Mutating a nanobody against a KTSC domain-containing protein

The target is a KTSC domain-containing protein from Alphaproteobacteria: MVRLNSSAIWRAEYDAEERLLHLWFAGDDKPYGYRDVPEEVFDDLCAAESQGRYFAAHIRDRYEVIPPP

The starting nanobody, numbered sequentially along its chain, is: QVQLVESGGGLVQAGGSLRLSCAASGSSLILLRMGWYRQAPGKQRELVAVIWINGSTKYADSVEGRSTISSDNAKNTVYLQLSSLKPEDTAVYYCNARYRSRGNPAERYDYWGQGTQVTVSS

The predicted pose of the binder on its target:
Amino acid sequence: MVRLNSSAIWRAEYDAEERLLHLWFAGDDKPYGYRDVPEEVFDDLCAAESQGRYFAAHIRDRYEVIPPP
Amino acid sequence: QVQLVESGGGLVQAGGSLRLSCAASGSSLILLRMGWYRQAPGKQRELVAVIWINGSTKYADSVEGRSTISSDNAKNTVYLQLSSLKPEDTAVYYCNARYRSRGNPAERYDYWGQGTQVTVSS
């Protein structure tokens, strides 16, 4: 589990073998999944000054989405 | 080309605490994250804790709640506070730093320290 330094996205998990990124948005305790995300995108998200802006620019609408259970 | 200097290891009684430090030399590469891994005899090297340049953190389950990773970015230095130490925490602790290229953001470089021994006696 990665604890993000962000008010918009508070948690991330990444499975490198499945290339599967899970993101927990503020106010939610269940994640959205994103398929086929490169590890460098996950790493850059974790390192970004604003995870919300990074998500909007590089992840939103770019990968197949798995809605929360 | 990047040198990592670890300090703070040693012998400690069970239930005690240690603070590990790691300083990275300057580089033209872009620092993304720093952290620690550990390797006990006969075991694979495992993640302990990582902190990204913006302050995001990850902890192994085995140390969550007993460890705190922090950084002083002005000094390119990362710290790991270990508390409530157990004999099972005995291992060589290695500092790791990951950088990316300025010219090609997909190029990532991992550097490793020489390791510092932590020994927890019962």
């Amino acid at each position: 589990m990665v604890r993000l330094n962000s008010s918009a996205i508070w948690r991330a998990e990444y499975d490198a073998e499945e290339r599967l990124l899970h993101l927990w948005f503020a106010g939610d305790d269940k994640p959205y999944g994103y398929r086929d995300v490169p590890e460098e995108v996950f790493d850059d998200l974790c390192a970004a000054e604003s995870q919300g802006r990074y998500f909007a620019a590089h992840i939103r609408d770019r990968y197949e989405v798995i809605p929360p259970p | 080309q990047v040198q990592l200097v670890e300090s703070g290891g040693g012998l400690v009684q069970a239930g005690g605490s240690l603070r590990l430090s790691c300083a990275a030399s300057g580089s033209s590469l872009i620092l993304l994250r720093m952290g620690w891994y550990r390797q006990a005899p006969g075991k694979q090297r495992e993640l302990v804790a990582v902190i990204w340049i913006n302050g995001s953190t990850k902890y192994a389950d085995s140390v969550e709640g007993r460890s705190t990773i922090s950084s002083d970015n002005a000094k390119n230095t990362v710290y790991l506070q270990l508390s409530s130490l157990k004999p099972e925490d005995t291992a060589v602790y290695y500092c790791n730093a990951r950088y990316r290229s300025r010219g090609n953001p997909a190029e990532r470089y991992d550097y490793w320290g020489q390791g510092t021994q932590v020994t927890v006696s019962s």

All structures and binding outcomes here are computed, and none has been tested by experiment.

The first trial mutates the nanobody's Gly55 to Asp and Ser56 to Gly, both in CDR2. On the target, Gly55 grazes Asn5, while Ser56 rests on Leu4 and hydrogen-bonds to Gln51 and the backbones of Asn5 and Cys46. The pair is predicted to weaken binding greatly, and the starting design remains the current lead. No reliable complex emerges, so neither the added charge nor the missing side chain can be singled out.

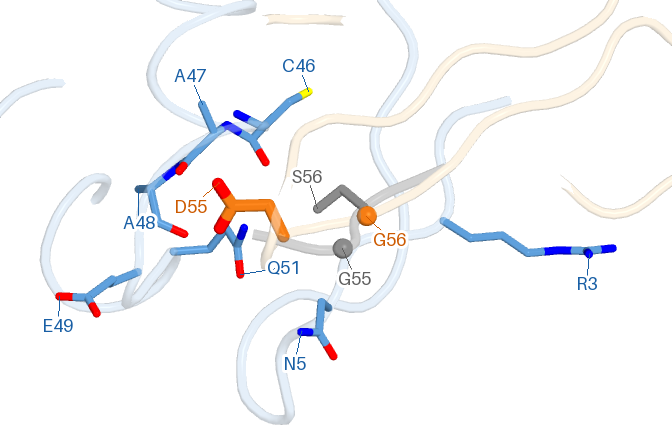
Gly55 to Asp and Ser56 to Gly, overlaid on the earlier pose near target Asn5, Cys46 and Gln51, with old side chains gray, new ones orange and target residues blue. Here and below, any dashes link polar atoms that lie close in one sampled model; the text goes by what most predictions agree on, which may be fewer bonds.

Next come Trp52 to Tyr in CDR2 and Arg100 to Asn in CDR3. Trp52 lies against target Val2, Cys46 and Ala47 and hydrogen-bonds to Asp43, whereas Arg100 only brushes Asp44. By the model, this variant is far less likely to bind. Its placement is uncertain, but the smaller ring may cover the nonpolar patch poorly.

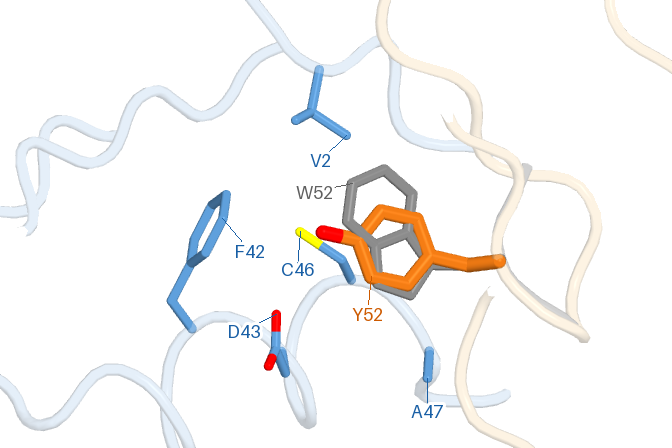
Trp52 to Tyr beside target Val2, Asp43, Cys46 and Ala47.

The third trial pairs Asn54 to Asp with Ser56 to Thr. Asn54, in CDR2 near the Leu4-contacting Ser56, touches target Ala47 and Ala48 and hydrogen-bonds to Asn5 and the backbones of Cys46 and Ala48. Predicted binding weakens sharply, with no dependable pose. Aspartate cannot donate side-chain hydrogen bonds to backbone carbonyls, and branched threonine may crowd its site; either could be responsible.

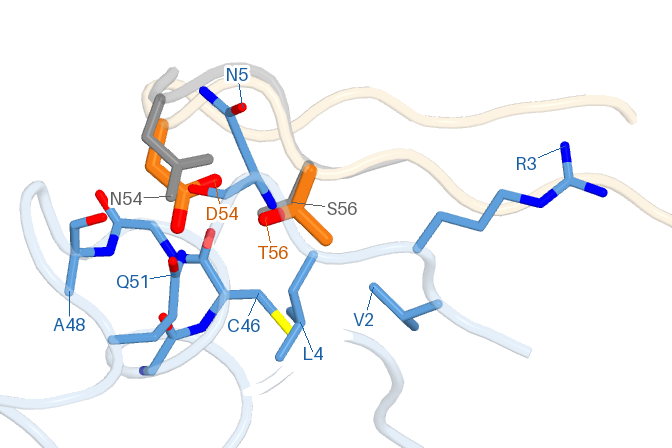
Asn54 to Asp and Ser56 to Thr, overlaid on the earlier pose near target Leu4, Asn5 and Cys46.

Ser56 to Ala, made alone, removes the hydroxyl from the residue that hydrogen-bonds to target Asn5, Cys46 and Gln51. The mutation is predicted to strengthen binding and gives a new current lead. Ala56 packs against Leu4 and Cys46, and the nanobody's Asn54 shifts a hydrogen bond from Cys46 to Ala47. A small nonpolar group apparently suits this spot better than a hydroxyl, which is costly to strip of water.

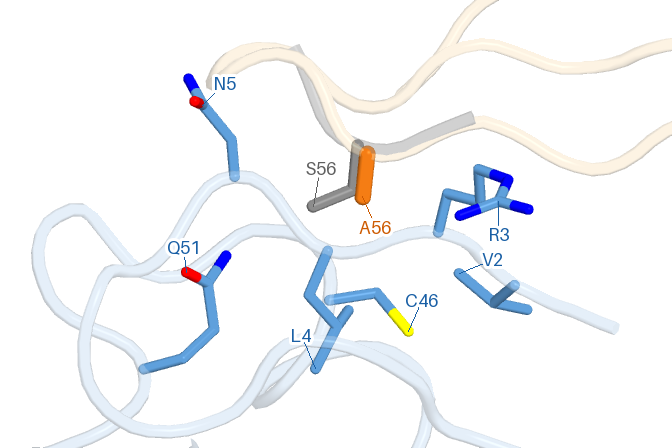
Ser56 to Ala among target Leu4, Asn5, Cys46 and Gln51.

Trp52 to Val and Lys58 to Ile then alter CDR2 residues that both touch target Val2. The model rates this variant much less likely to bind and cannot place it with confidence. Valine has neither the breadth nor the hydrogen-bond donor of tryptophan, although Ile58 may share the blame.

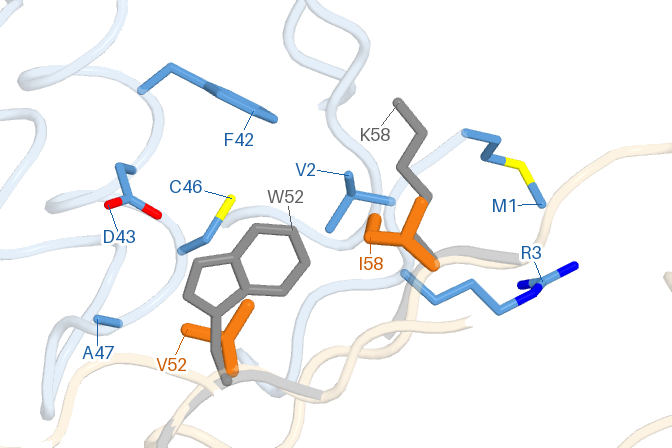
Trp52 to Val and Lys58 to Ile, overlaid on the earlier pose near target Val2, Asp43 and Cys46.

The following trial combines Thr57 to Tyr in CDR2 with Arg100 to Lys. Thr57 makes a backbone-to-backbone hydrogen bond with target Arg3, and Arg100 now has no stable partner. Together they are predicted to strengthen binding, and both enter the current lead. Tyr57 keeps the backbone bond and lays its ring against Arg3, while Lys100 forms a salt bridge with target Asp44. Either addition could account for the gain.

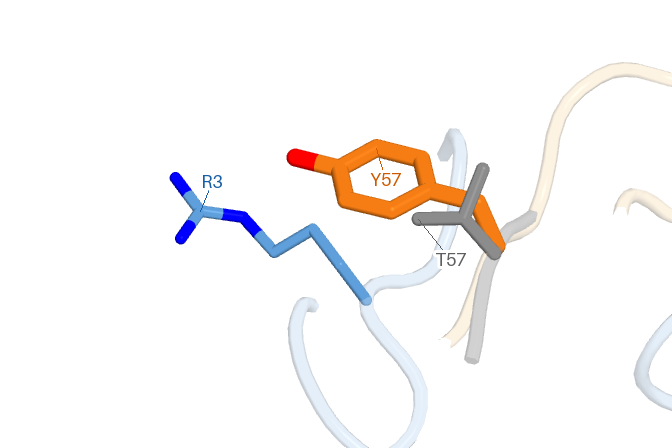
Thr57 to Tyr beside target Arg3.

Ile53 to Phe and Asn54 to Trp enlarge neighbouring CDR2 residues. Ile53 touches target Ala47; Asn54 hydrogen-bonds to Asn5 and Ala47 and contacts Ala48 and Glu49. The result is less likely to bind, by the model. Phe53 makes no lasting contact, Trp54 loses the Ala47 bond, and the nanobody's Arg98 loses its salt bridge to target Glu39. The rings may be too bulky for a close fit.

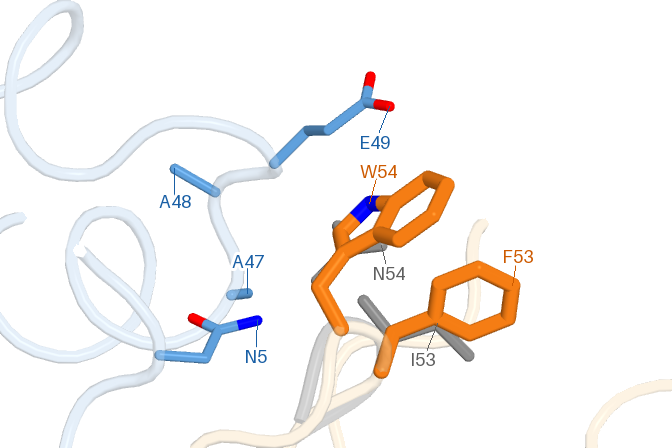
Ile53 to Phe and Asn54 to Trp near target Asn5, Ala47, Ala48 and Glu49.

Leu32 to Gly in CDR1 is tried with Asn54 to Ser. Leu32 only skims target Asp44 and Ala47, while Asn54 has the contacts just described. Binding is predicted to strengthen, and the current lead takes both mutations. Gly32 stays marginal. Ser54 keeps the backbone bond to Asn5, packs against Ala47 and hydrogen-bonds to Gln51 and the Cys46 backbone. The short side chain plausibly fits more snugly, and the gain comes despite the nanobody's Arg98 losing its salt bridge to target Asp43.

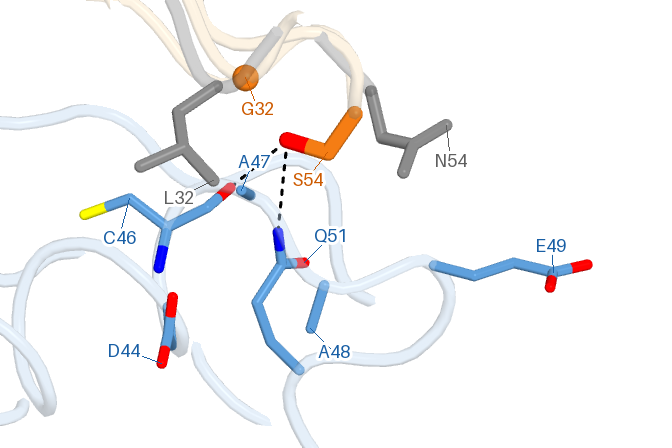
Leu32 to Gly and Asn54 to Ser near target Cys46, Ala47 and Gln51.

Ser54 to Lys replaces that serine, and Arg108 to Trp replaces a CDR3 residue that packs and hydrogen-bonds with target Glu40 and forms salt bridges with Asp43 and Asp44. The variant is far less likely to bind in the model. Lys54 gains a salt bridge to Glu49 but gives up the Cys46 and Gln51 bonds. Trp108 still covers the acidic residues and hydrogen-bonds to Asp44, yet cannot offset their charge. Both losses probably matter.

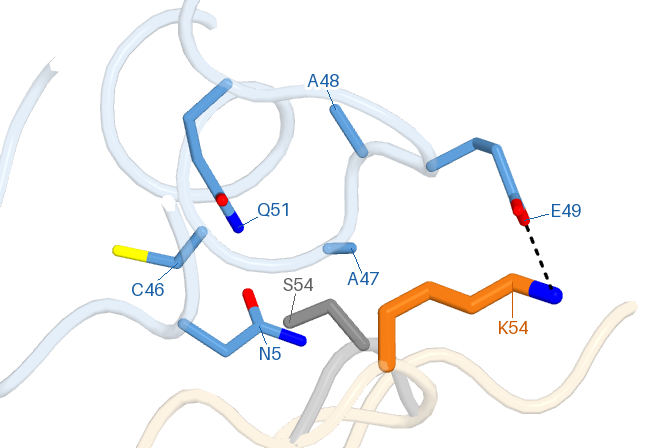
Ser54 to Lys near target Cys46, Glu49 and Gln51.

Gly32 to Leu restores the original residue at a slight contact with target Ala47, and Arg108 to Lys changes the partner of Glu40, Asp43 and Asp44. This combination is predicted to weaken binding. Leu32 packs against Ala47, but Lys108 retains only the Asp44 salt bridge. Arginine's broad guanidinium group seems better able to span neighbouring carboxylates, though the leucine may also contribute.

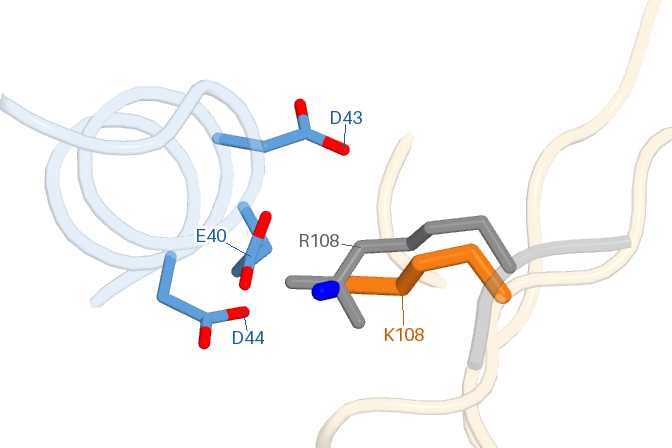
Arg108 to Lys facing target Glu40, Asp43 and Asp44.

Gly55 to Ser and Lys58 to Arg follow. Gly55 lightly touches target Asn5, and Lys58 lies along Met1 and Val2. Predicted binding is essentially unchanged, so the current lead stays. Ser55 rests on Asn5 and Arg58 keeps the lysine's contacts, suggesting that both sites accept modest substitutions.

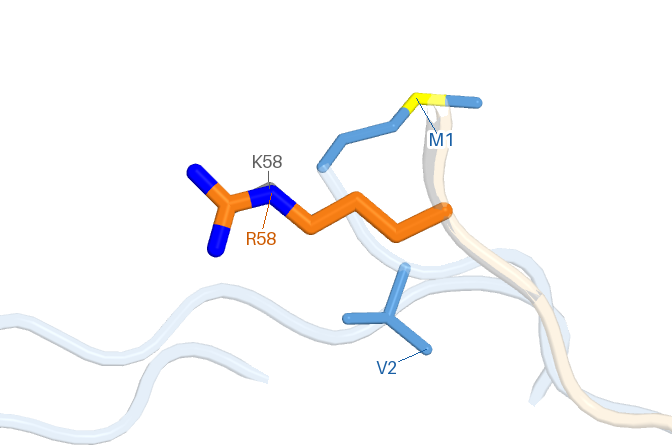
Lys58 to Arg beside target Met1 and Val2.

Gly55 to Asn tests the glancing contact with target Asn5 alone. The variant is about as likely to bind, by the model, and is not kept. Asn55 also merely grazes Asn5, so its amide appears to find nothing useful.

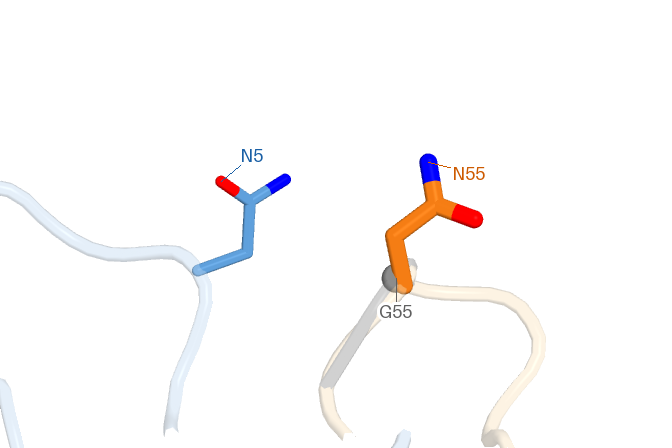
Gly55 to Asn beside target Asn5.

Ala56 to Leu enlarges the side chain that sits against target Leu4. It is predicted to weaken binding severely. Leu56 reaches Val2, Leu4, Cys46 and Gln51, but the nanobody's Ser54 loses its backbone bond to target Asn5, and its Tyr57 loses hold of target Arg3. Leucine probably wedges the backbones apart, and salt bridges gained at target Asp43 do not compensate.

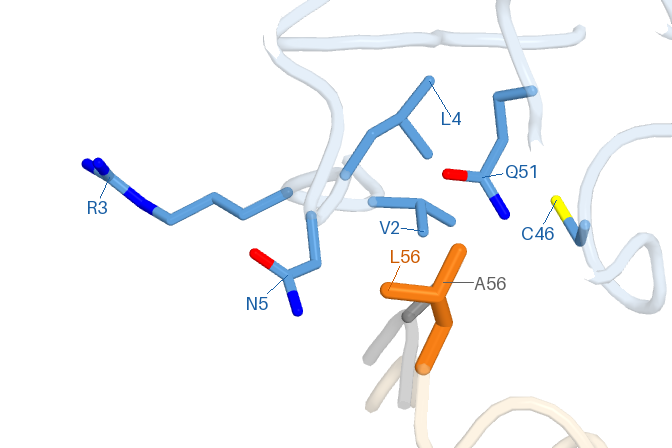
Ala56 to Leu among target Val2, Leu4, Cys46 and Gln51.

Tyr57 to Pro accompanies Lys58 to Arg, at the residues touching target Arg3 and target Met1 and Val2, respectively. The model finds this variant less likely to bind. Pro57 keeps packing and a backbone bond with Arg3, while Arg58 touches only Val2. Since Arg58 was tolerated earlier, proline's rigid backbone and missing amide hydrogen are the likelier cause.

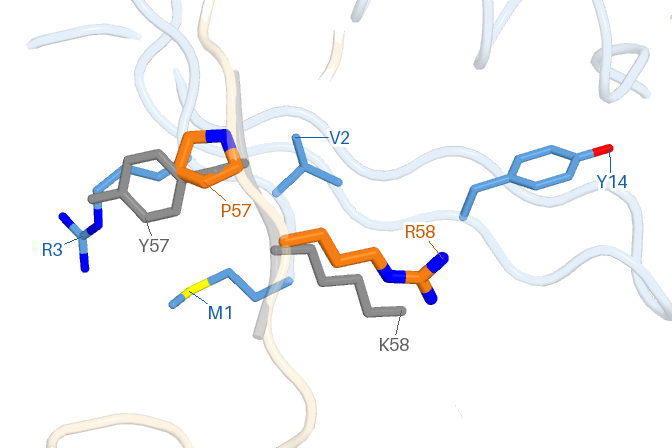
Tyr57 to Pro and Lys58 to Arg near target Met1, Val2 and Arg3.

Lys58 to Ile, now alone, again changes the residue against target Met1 and Val2. Predicted binding weakens. Ile58 touches the same residues, so the contacts do not explain the loss.

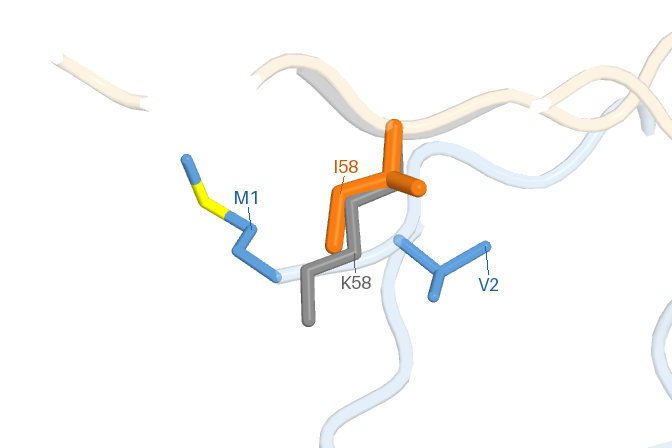
Lys58 to Ile beside target Met1 and Val2.

Gly55 to Ala and Tyr57 to His revisit the contacts with target Asn5 and Arg3. The likelihood of binding hardly moves in the model, and the current lead stands. Ala55 packs against Asn5, and His57 preserves both the backbone bond and the packing with Arg3, so a smaller ring seems adequate.

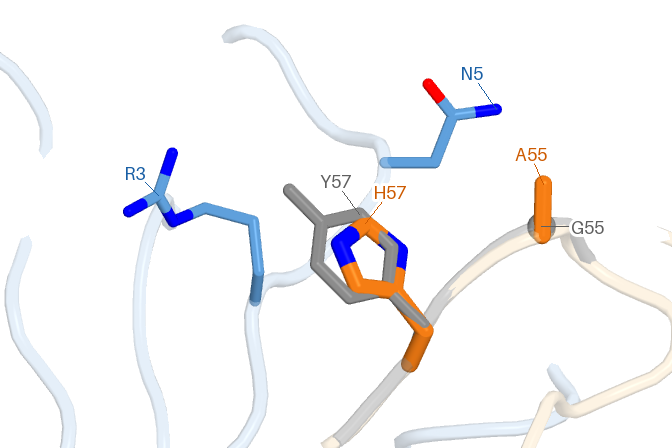
Gly55 to Ala and Tyr57 to His beside target Asn5 and Arg3.

Tyr57 to Phe and Lys58 to Thr change the residues lying along target Met1, Val2 and Arg3. They are predicted to leave binding much as it was, and neither is retained. Phe57 holds Arg3 as tyrosine does, implying that the hydroxyl is dispensable. Thr58 touches Val2 and hydrogen-bonds to the Met1 backbone, so a charge here seems unnecessary.

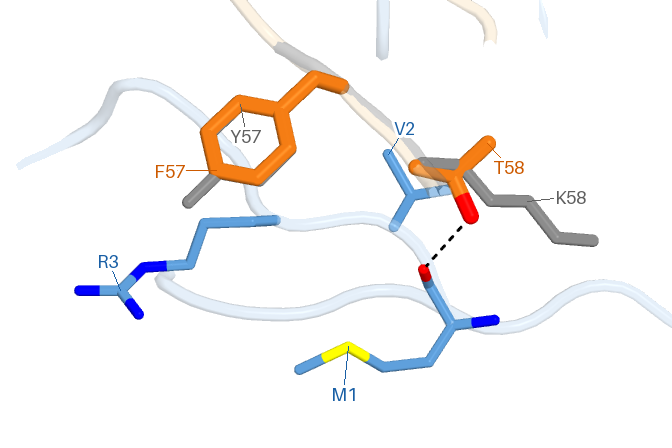
Tyr57 to Phe and Lys58 to Thr near target Met1, Val2 and Arg3.

The best design overall carries Leu32 to Gly, Asn54 to Ser, Ser56 to Ala, Thr57 to Tyr and Arg100 to Lys. It has a confidently modelled interface and is predicted to be far more likely to bind than the starting nanobody: QVQLVESGGGLVQAGGSLRLSCAASGSSLILGRMGWYRQAPGKQRELVAVIWISGAYKYADSVEGRSTISSDNAKNTVYLQLSSLKPEDTAVYYCNARYKSRGNPAERYDYWGQGTQVTVSS

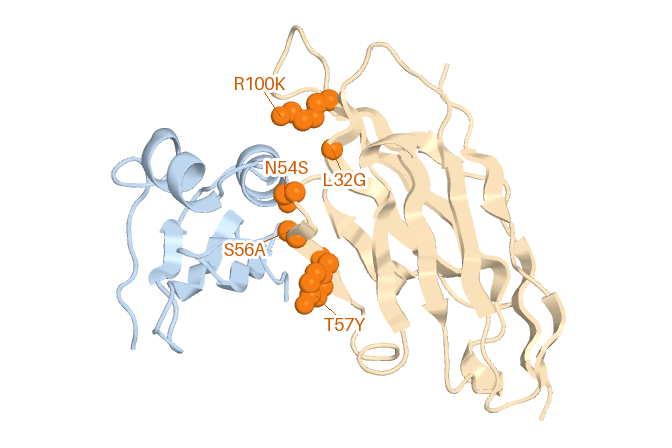
The whole final complex, with the target pale blue, the nanobody pale orange and side chains that differ from the start as orange spheres.

The predictions favor a CDR2 that lies close along the target's N-terminal segment, with backbone hydrogen bonds from nanobody positions 54 and 57 to target Asn5 and Arg3. They favor tryptophan at 52 over target Val2, Cys46 and Ala47, a small hydrogen-bonding residue at 54, alanine at 56 against target Leu4, and an aromatic ring at 57. Position 55 accepts small uncharged residues, and 58 accepts lysine, arginine or threonine. In CDR3, they favor positive charge facing the target's acidic helix, with Arg108 spanning Glu40, Asp43 and Asp44, and Lys100 also meeting Asp44.

The predictions argue against leucine at 56 and isoleucine at 58. On the weaker evidence of paired mutations, they also disfavor replacing Trp52 or Arg108, bulk at 53 and 54, aspartate at 54 or 55, and proline at 57. Added contacts appear to be worth little if they displace the backbone pairing.